# Antibody edits against a putative addiction module toxin from Protochlamydia

Target, the Protochlamydia putative addiction module toxin (residues unprefixed): MKRYKLKFDCDLKKILSKIPKYDGVLLRKRMTLLEEDPRPNGALKLKGQDNSYRIRCGKYRIIYEIKDNELIVLIIDVDSRKDVYKGL

Starting antibody Fv (heavy chain H:, light chain L:, each numbered sequentially): VH: EVQLVQSGAEVKKPGESLKISCQAFGYSFTDYDMEWIRQMPGQGLEWIGLIDPDDSGANYNENFKGQATLSADKSSSTAYLQWSSLKASDTAMYFCARQTNDMEGNNVLDYWGQGTMVTVSS VL: DVVMTQTPLSLPVTPGEPASISCTSGQSLLLSSGITALHWYLQKPGQSPKLLIYKLSNRFSGVPDRFSGSGSGTDFTLKISRVEAEDVGVYFCSQGRNTEWTFGQGTKLEIK

Computed backbone of the complex, before any changes:
């Protein structure tokens, strides 16, 4: 199995400061799993050509890009499902 | 209690289309992905695709791209599977199943609909 | 995709005796977290599949303790310590590591 490196294109510290501490611990653990399995069950490939994916983690979604040639998983955002895309 | 209720059995001719439904009860429909699986007579289970009912984002088994279309109606808590241009080889029991959504990862299919038998014959 | 292979495909058993079903995967299902993404489903006659064992060895709600799952990263076993008549059906292993669900061919357990 290829092993990817986790990189961040977001202010993870600021994102995690807005959510319960226990949820933040679990989100970081879930992100670490992407290093060995960047396309797990339930990974949804997003529209466009940037090889971006979304996975659910409880009420949150982790949005990331897979750079297969560089073996990088780039975390783009972590959003709450109920307000992430529409703000409604 | 969680329940998935599917539409009734259908008899179709080759070339016709199919639309079957899966209505969710007992949980928040938009909080869980919905999976579709089929089982040909006397055969194993074959994954068709998944839909996120919150925004209708969907992934498909490569073998069924162009044939299967997944959709969801949030107001009725109902997911749909459409199948275009049916063949006799599409005769199968079609299931919807809810994918678990926990924060520890590696989700499973914890509740399944009762199945919809689709028979395609001339 | 991850190929899942079950043996045997047919398993006649005398009531009260043990049964064992094997499943192998084409790649490791062990994650770095320590979770093994291997699950078992039971489809009783005329019914839909139901979750039986998840993440290698965890029994789903309502599943009797005579059912147990074990294994390594690629080789897995479902055991029934004492088969009862209600255990008749087709058992499927499945993998949850990749984006596509894949299932074993099924093992039909029958009372002989």
């Amino acid at each position: 199995m290829k092993r990817y490196k986790l990189k961040f294109d977001c202010d993870l510290k600021k994102i995690l400061s807005k959510i319960p501490k226990y949820d933040g611990v679990l989100l970081r653990k879930r992100m670490t799993l992407l290093e060995e399995d960047p396309r797990p069950n339930g990974a949804l490939k997003l529209k466009g050509q940037d090889n971006s994916y979304r996975i659910r983690c409880g009420k949150y979604r982790i949005i990331y890009e897979i750079k297969d040639n560089e073996l990088i998983v780039l975390i783009i955002d972590v959003d709450s499902r109920k307000d992430v895309y529409k703000g409604l | 209690e969680v329940q998935l209720v599917q539409s009734g059995a259908e008899v179709k001719k080759p070339g016709e289309s199919l639309k079957i439904s899966c209505q969710a009860f007992g949980y928040s429909f938009t909080d869980y992905d919905m999976e579709w699986i089929r089982q040909m007579p006397g055969q194993g289970l074959e994954w068709i695709g998944l839909i996120d009912p919150d925004d209708s984002g969907a992934n498909y088994n490569e073998n069924f791209k162009g044939q299967a279309t997944l959709s969801a109606d949030k107001s009725s808590s109902t997911a749909y599977l459409q199948w275009s241009s049916l063949k006799a080889s599409d005769t199968a029991m079609y299931f919807c199943a809810r994918q678990t959504n926990d924060m520890e990862g590696n989700n499973v299919l914890d509740y399944w609909g009762q199945g919809t038998m689709v028979t395609v014959s001339s | 995709d991850v190929v899942m292979t079950q043996t045997p495909l047919s398993l006649p058993v005398t009531p009260g005796e043990p049964a064992s079903i094997s499943c192998t995967s084409g790649q490791s299902l062990l994650l770095s977290s320590g979770i093994t993404a291997l699950h078992w489903y039971l489809q009783k006659p005329g019914q839909s599949p139901k979750l039986l064992i998840y993440k290698l060895s965890n029994r789903f709600s309502g599943v009797p303790d005579r059912f147990s799952g074990s294994g390594s990263g690629t080789d897995f076993t479902l055991k029934i310590s004492r088969v009862e008549a209600e255990d008749v059906g087709v058992y499927f292993c499945s993998q949850g590591r990749n984006t596509e669900w894949t299932f074993g061919q099924g093992t039909k357990l029958e009372i002989k």

All structures and binding effects here are computed predictions, which only experiments could confirm.

## 1. H:p.Gly105Ser

With H:p.Gly105Ser in CDR-H3, predicted binding is essentially unchanged. The glycine only grazes Arg30 on a target helix, and the serine finds no lasting partner. The added hydroxyl seems to have nothing to do here, and the starting design remains the reference.

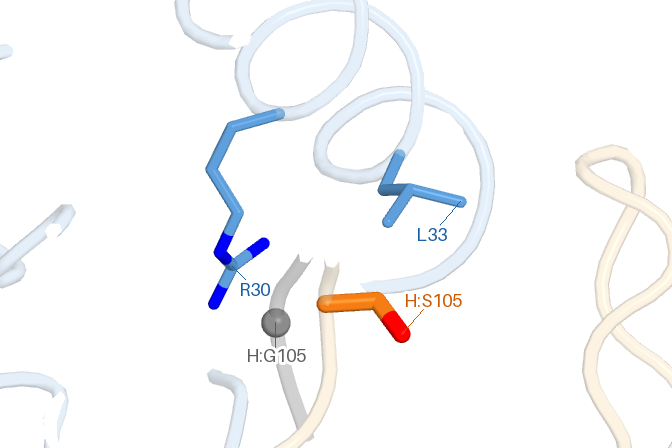
H:p.Gly105Ser near target Arg30 and Leu33, with the old side chain in gray, the new one in orange and target residues in blue. In every panel, a dashed line is a polar contact in that particular model; the text follows the consensus of the predictions, so the two can differ.

## 2. H:p.Asp31Glu

The CDR-H1 edit H:p.Asp31Glu is expected neither to help nor to hurt. The longer acid keeps the backbone hydrogen bond to Arg56 but gives up the salt bridge with Arg81, while H:Leu50 picks up contact with Leu44. Either that bridge contributes little or the new packing offsets it. The aspartate stays.

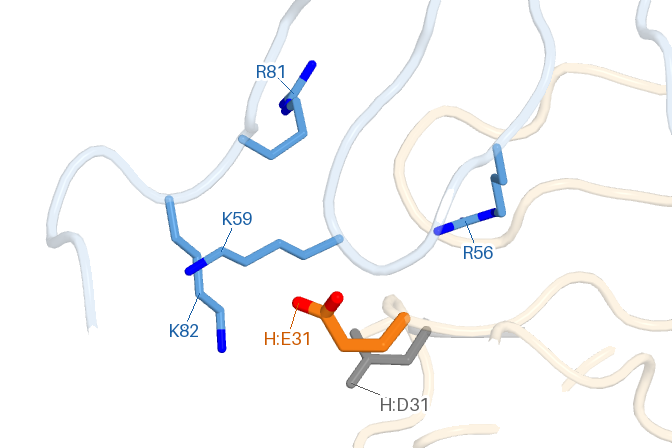
H:p.Asp31Glu with target Arg56, Lys59, Arg81 and Lys82.

## 3. L:p.Glu100Thr

In CDR-L3, L:p.Glu100Thr leaves predicted binding about where it was. Glutamate and threonine both just brush Asn41 in a target loop, so the negative charge appears dispensable in this setting. The edit is not kept.

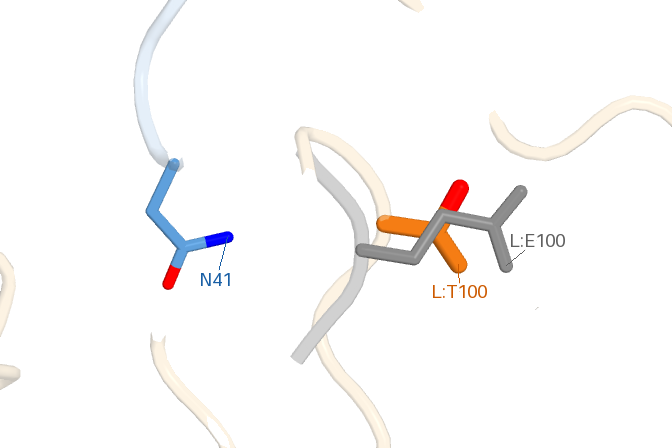
L:p.Glu100Thr beside target Asn41.

## 4. L:p.Glu100Lys

Reversing the charge with L:p.Glu100Lys also makes no real difference to predicted binding. The lysine has no persistent target contact. Nearby, L:Asn98 loses its backbone-to-backbone hydrogen bond with Asn41 and L:Thr99 comes away from Arg39, apparently at little cost. The reference stands.

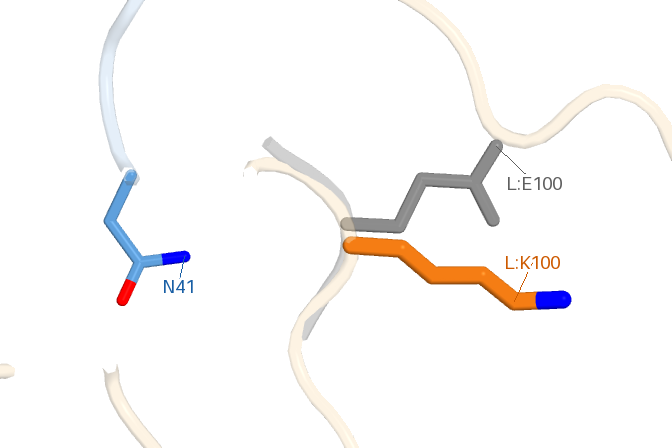
L:p.Glu100Lys and target Asn41.

## 5. H:p.Glu104Arg

Predicted binding holds level with H:p.Glu104Arg in CDR-H3. The glutamate sits at the margin of Leu33, whereas the arginine reaches Tyr22 and forms a hydrogen bond. An exposed bond from a flexible side chain may gain little over bonding to water, and the edit is left behind.

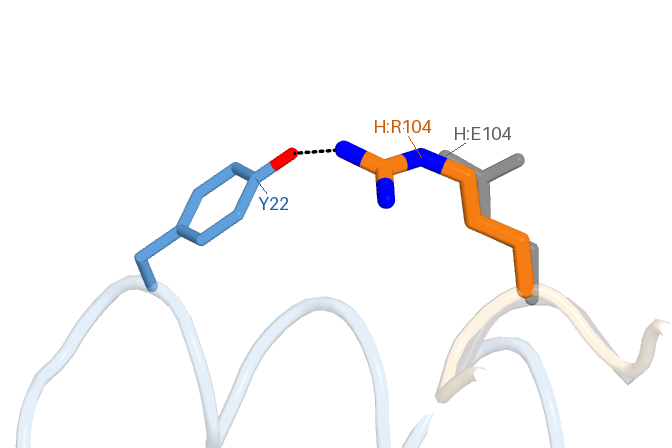
H:p.Glu104Arg with target Tyr22.

## 6. H:p.Asp52Asn

H:p.Asp52Asn, in CDR-H2, is expected to hurt binding. In the reference, this aspartate forms salt bridges with Arg54, Arg56 and Arg61, clustered on the target's strands. The variant cannot be placed reliably on the target, so its contacts are unknown. Because asparagine has nearly the same shape, the missing charge is the likely cause. H:Asp52 is retained.

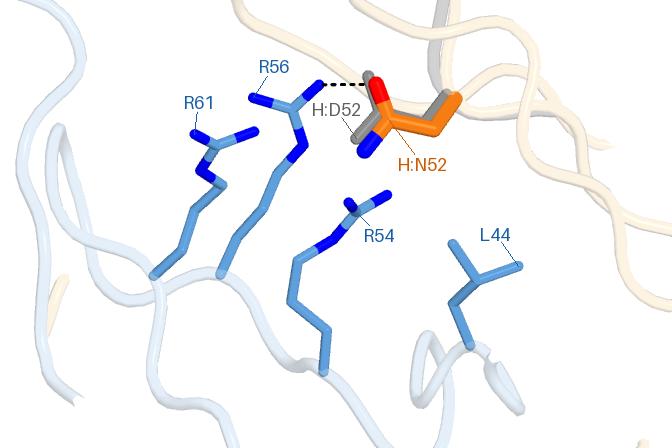
H:p.Asp52Asn with target Leu44, Arg54, Arg56 and Arg61.

## 7. H:p.Asp54Tyr

Predicted binding is weaker with H:p.Asp54Tyr, further along CDR-H2. The aspartate pairs with Arg61 and Arg81, and with tyrosine no trustworthy binding arrangement emerges. Lost charge, added bulk or both could be responsible at this basic surface. The reference keeps its aspartate.

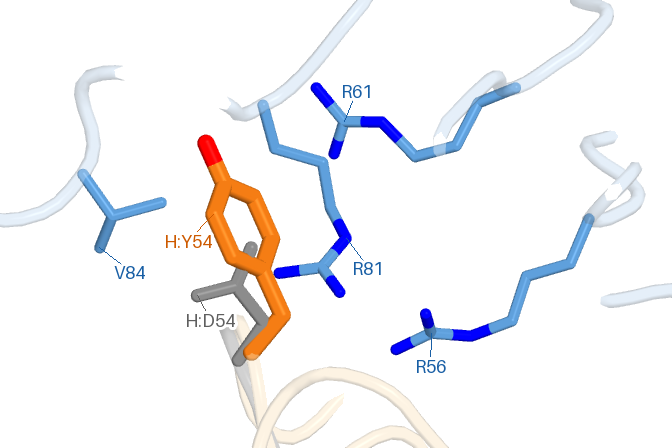
H:p.Asp54Tyr with target Arg56, Arg61, Arg81 and Val84.

## 8. H:p.Leu50Glu

Adding an acid to CDR-H2 through H:p.Leu50Glu gives weaker predicted binding. The leucine lies against Gly42 in a target loop, while the variant's position on the target is too uncertain to interpret. A carboxylate here would plausibly shed water without finding a compensating charge, so acids seem to need precise placement even on an arginine-rich face. The edit is dropped.

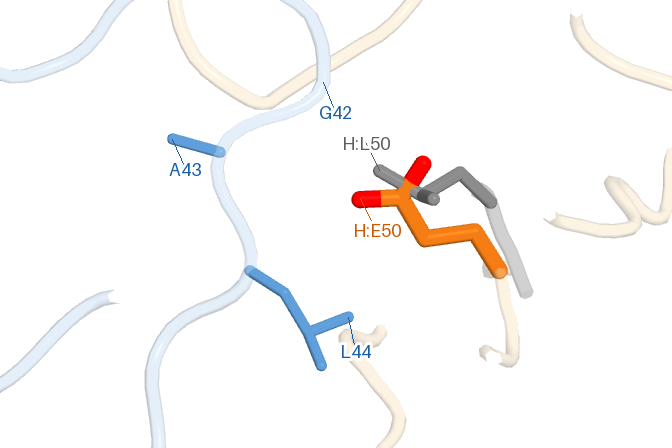
H:p.Leu50Glu next to target Gly42, Ala43 and Leu44.

## 9. L:p.Asn98Thr

With L:p.Asn98Thr in CDR-L3, predicted binding is stronger. The threonine keeps a hydrogen bond from its backbone to Asn41, while the backbone-to-backbone bond with that residue passes to L:Arg97, which also gains a salt bridge with Asp37. In exchange, L:Thr99 loses its backbone bond to Arg39 and H:Leu50 leaves Gly42.

Threonine's branched side chain restricts the backbone and may settle the loop into a better fit, though that is an inference. This variant becomes the reference.

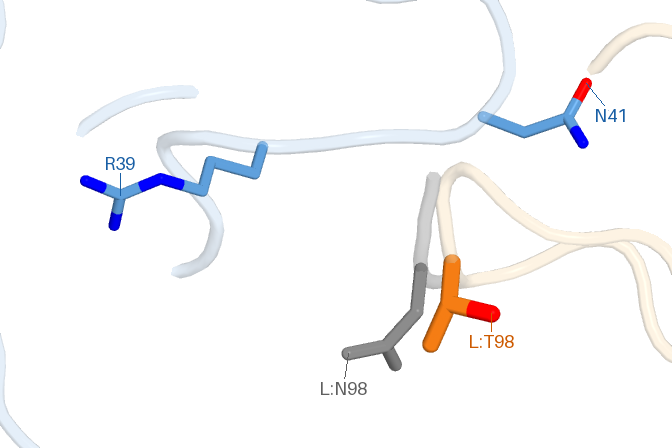
L:p.Asn98Thr with target Arg39 and Asn41.

## 10. H:p.Asn101Gly

Removing a CDR-H3 side chain with H:p.Asn101Gly is expected to hurt. The asparagine rests against Arg56 and Gly58 and hydrogen-bonds to the Gly58 backbone. Glycine still bonds to that backbone but supplies none of the packing.

Elsewhere, H:Asp33 moves against Arg56, H:Asn107 bonds to the Asn41 backbone, and L:Arg97 loses a salt bridge with Glu36. The lost packing, perhaps with a looser loop, probably outweighs the gains. The asparagine stays.

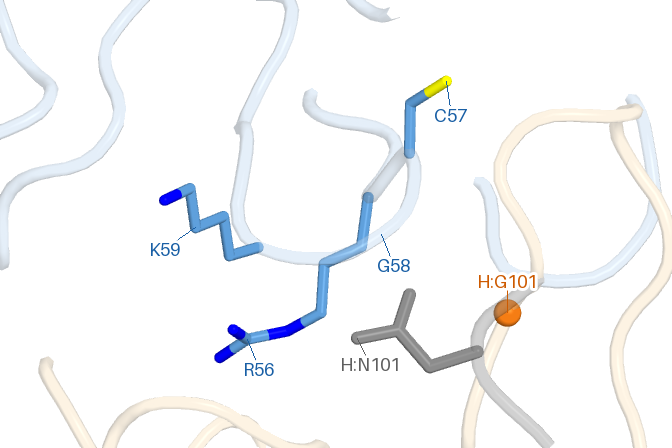
H:p.Asn101Gly with target Arg56, Cys57, Gly58 and Lys59.

## 11. L:p.Ser33Asn

L:p.Ser33Asn, in CDR-L1, is expected to help binding. Both serine and asparagine sit against the target's helical Leu33, and the contacts show no change that explains the gain. The larger side chain might cover the leucine more fully. The edit joins L:p.Asn98Thr in the reference.

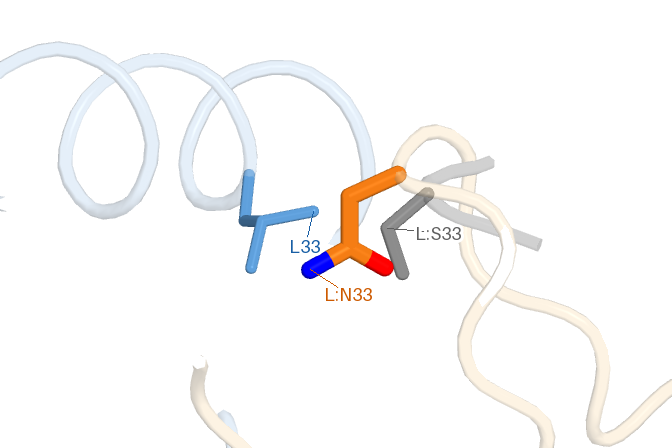
L:p.Ser33Asn against target Leu33.

## 12. H:p.Asn101Ile

The hydrophobic replacement H:p.Asn101Ile weakens predicted binding. Isoleucine still touches Gly58, but loses both the hydrogen bond to its backbone and the packing on Arg56. H:Met103 also shifts, gaining Gly58 and losing Leu27. As with glycine, the Arg56 contact disappears, suggesting that fit here matters more than added nonpolar surface. The reference is unchanged.

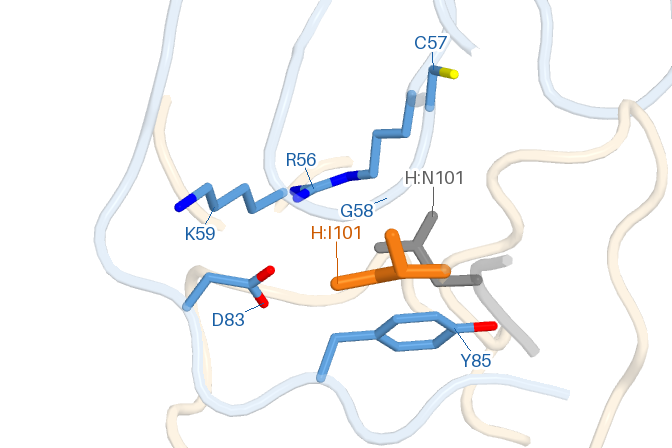
H:p.Asn101Ile with target Arg56, Gly58, Asp83 and Tyr85.

## 13. H:p.Gly57Gln

For H:p.Gly57Gln in CDR-H2, predicted binding is stronger. Glycine scarcely reaches Leu44, but glutamine lies along Leu46 and hydrogen-bonds to the Lys47 backbone. Its methylenes and terminal amide suit a loop offering both a nonpolar side chain and exposed peptide groups.

The neighbors adjust too. H:Asn59 moves its hydrogen bond from the backbone of Ala43 to that of Lys45 and packs against that lysine, while H:Asp33 replaces H:Asp55 as a salt-bridge partner of Arg54. The gain probably reflects this wider engagement of the loop, and the variant is the new reference.

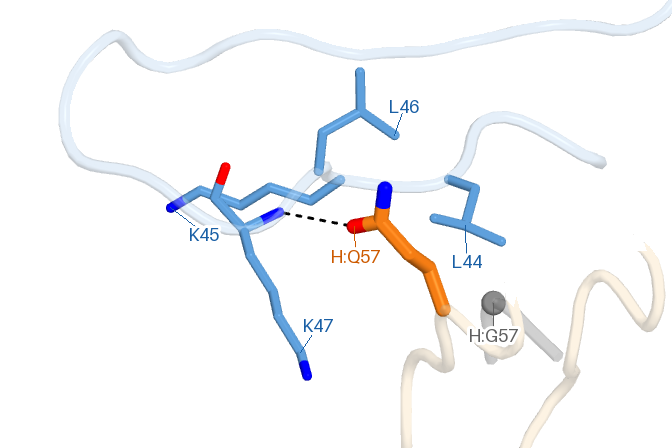
H:p.Gly57Gln along target Leu44, Lys45, Leu46 and Lys47.

## 14. H:p.Asn101Ser

H:p.Asn101Ser has no appreciable effect on predicted binding. Serine gives up packing on Gly58 but preserves the backbone-to-backbone bond with it and the contact with Arg56, and H:Asn107 gains a hydrogen bond to Asn41. Glycine and isoleucine both lost the Arg56 contact, so keeping it may be what makes serine acceptable. The reference retains asparagine.

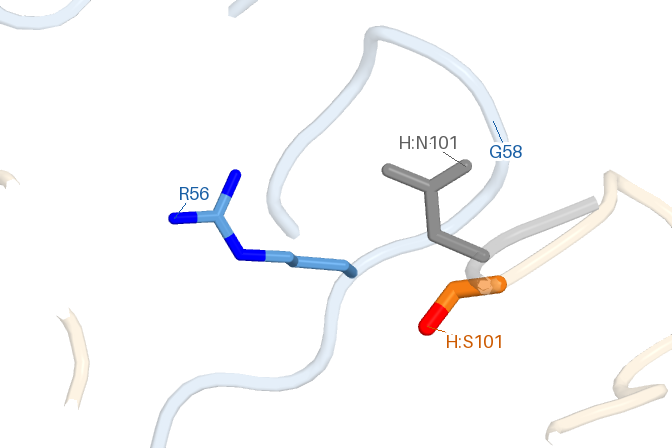
H:p.Asn101Ser with target Arg56 and Gly58.

## 15. L:p.Glu100Asn

Predicted binding is weaker after L:p.Glu100Asn. Neither residue holds a steady target contact, so nothing local explains the result. At a distance, H:Asn59 returns from Lys45 to Ala43, H:Asp55 takes Arg54 back from H:Asp33, and L:Arg97 gains a salt bridge with Glu36.

This partly reverses the rearrangement seen with H:p.Gly57Gln and may account for the loss. Charge alone is a poor explanation, since threonine and lysine were tolerated, albeit in an earlier reference. The glutamate stays.

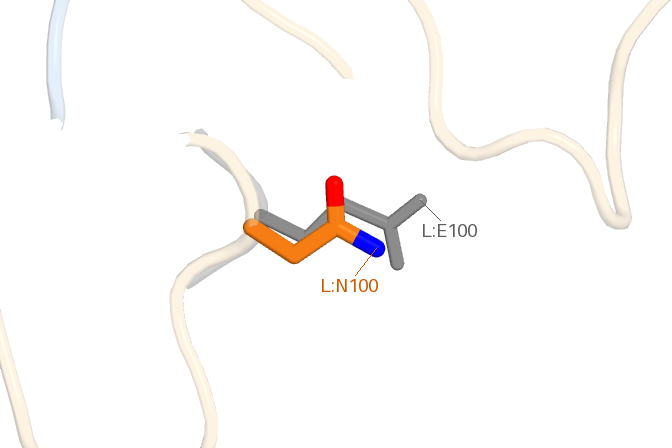
L:p.Glu100Asn, with no target residue close enough to be drawn.

## 16. L:p.Thr99Ser

Trimming a methyl group from CDR-L3 with L:p.Thr99Ser leaves predicted binding much the same. Threonine packs against Arg39, whereas serine only skims the loop from Arg39 to Ala43, and H:Asn107 gains a hydrogen bond to Asn41. The packing seems either minor or compensated, and the edit is not adopted.

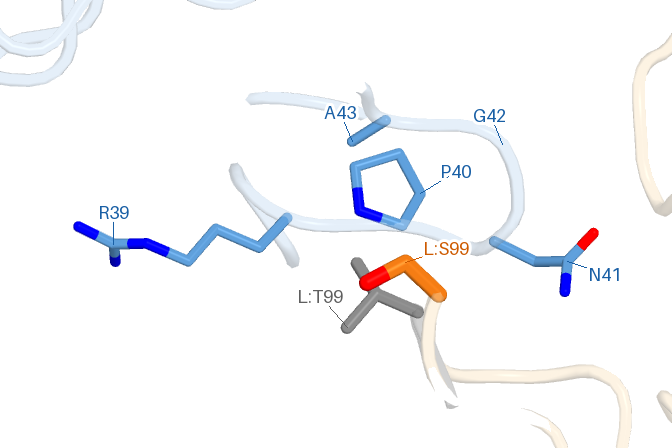
L:p.Thr99Ser near target Arg39, Pro40, Asn41, Gly42 and Ala43.

## The resulting design

The best design carries L:p.Asn98Thr, L:p.Ser33Asn and H:p.Gly57Gln. Its predicted binding is far stronger than that of the starting antibody, and its interface is modelled with confidence.

Final sequence: VH: EVQLVQSGAEVKKPGESLKISCQAFGYSFTDYDMEWIRQMPGQGLEWIGLIDPDDSQANYNENFKGQATLSADKSSSTAYLQWSSLKASDTAMYFCARQTNDMEGNNVLDYWGQGTMVTVSS VL: DVVMTQTPLSLPVTPGEPASISCTSGQSLLLSNGITALHWYLQKPGQSPKLLIYKLSNRFSGVPDRFSGSGSGTDFTLKISRVEAEDVGVYFCSQGRTTEWTFGQGTKLEIK

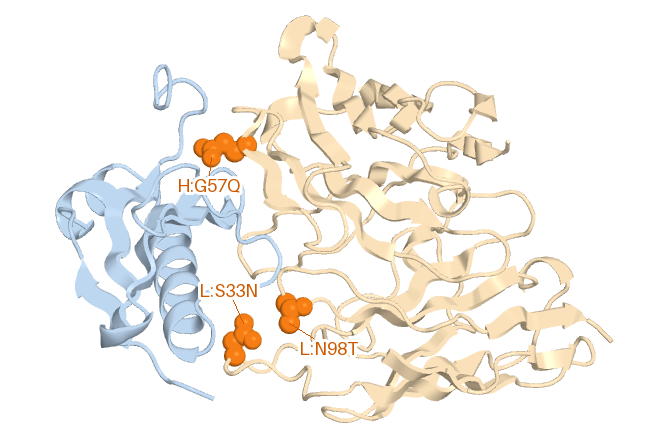
The whole final complex, with the target in pale blue, the binder in pale orange and the side chains that differ from the start as orange spheres.

## What this target wants from a binder

The predictions favor well-placed acids facing the target's Arg54, Arg56 and Arg61. H:Asp52 is central, with H:Asp54 supporting it and H:Asp33, which was never varied, also pairing with the cluster. Beside them, position H:101 favors a small polar residue, asparagine or serine, that touches Arg56 while its backbone bonds to Gly58.

Along the target loop from Arg39 to Lys47, the predictions favor neutral side chains and hydrogen bonds involving the backbone. Threonine at L:98 and its neighbor L:Arg97 engage Asn41, glutamine at H:57 reaches Leu46 and Lys47, and H:Asn59 holds Lys45. Position H:50 is better as leucine than as an acid.

On the helical side, asparagine is preferred to serine at L:33, against target Leu33. H:Met103 nestles among Asp23, Leu26, Cys57 and Tyr60, and L:Trp101 lies on Asn41, though no edit tests either.

The predictions argue against neutralizing H:Asp52 and against tyrosine at H:54, glutamate at H:50, and glycine or isoleucine at H:101. The edits tried at H:31, H:104, H:105 and L:99 offer no computed gain, and asparagine at L:100 shows that even a position without steady target contact can carry a predicted cost.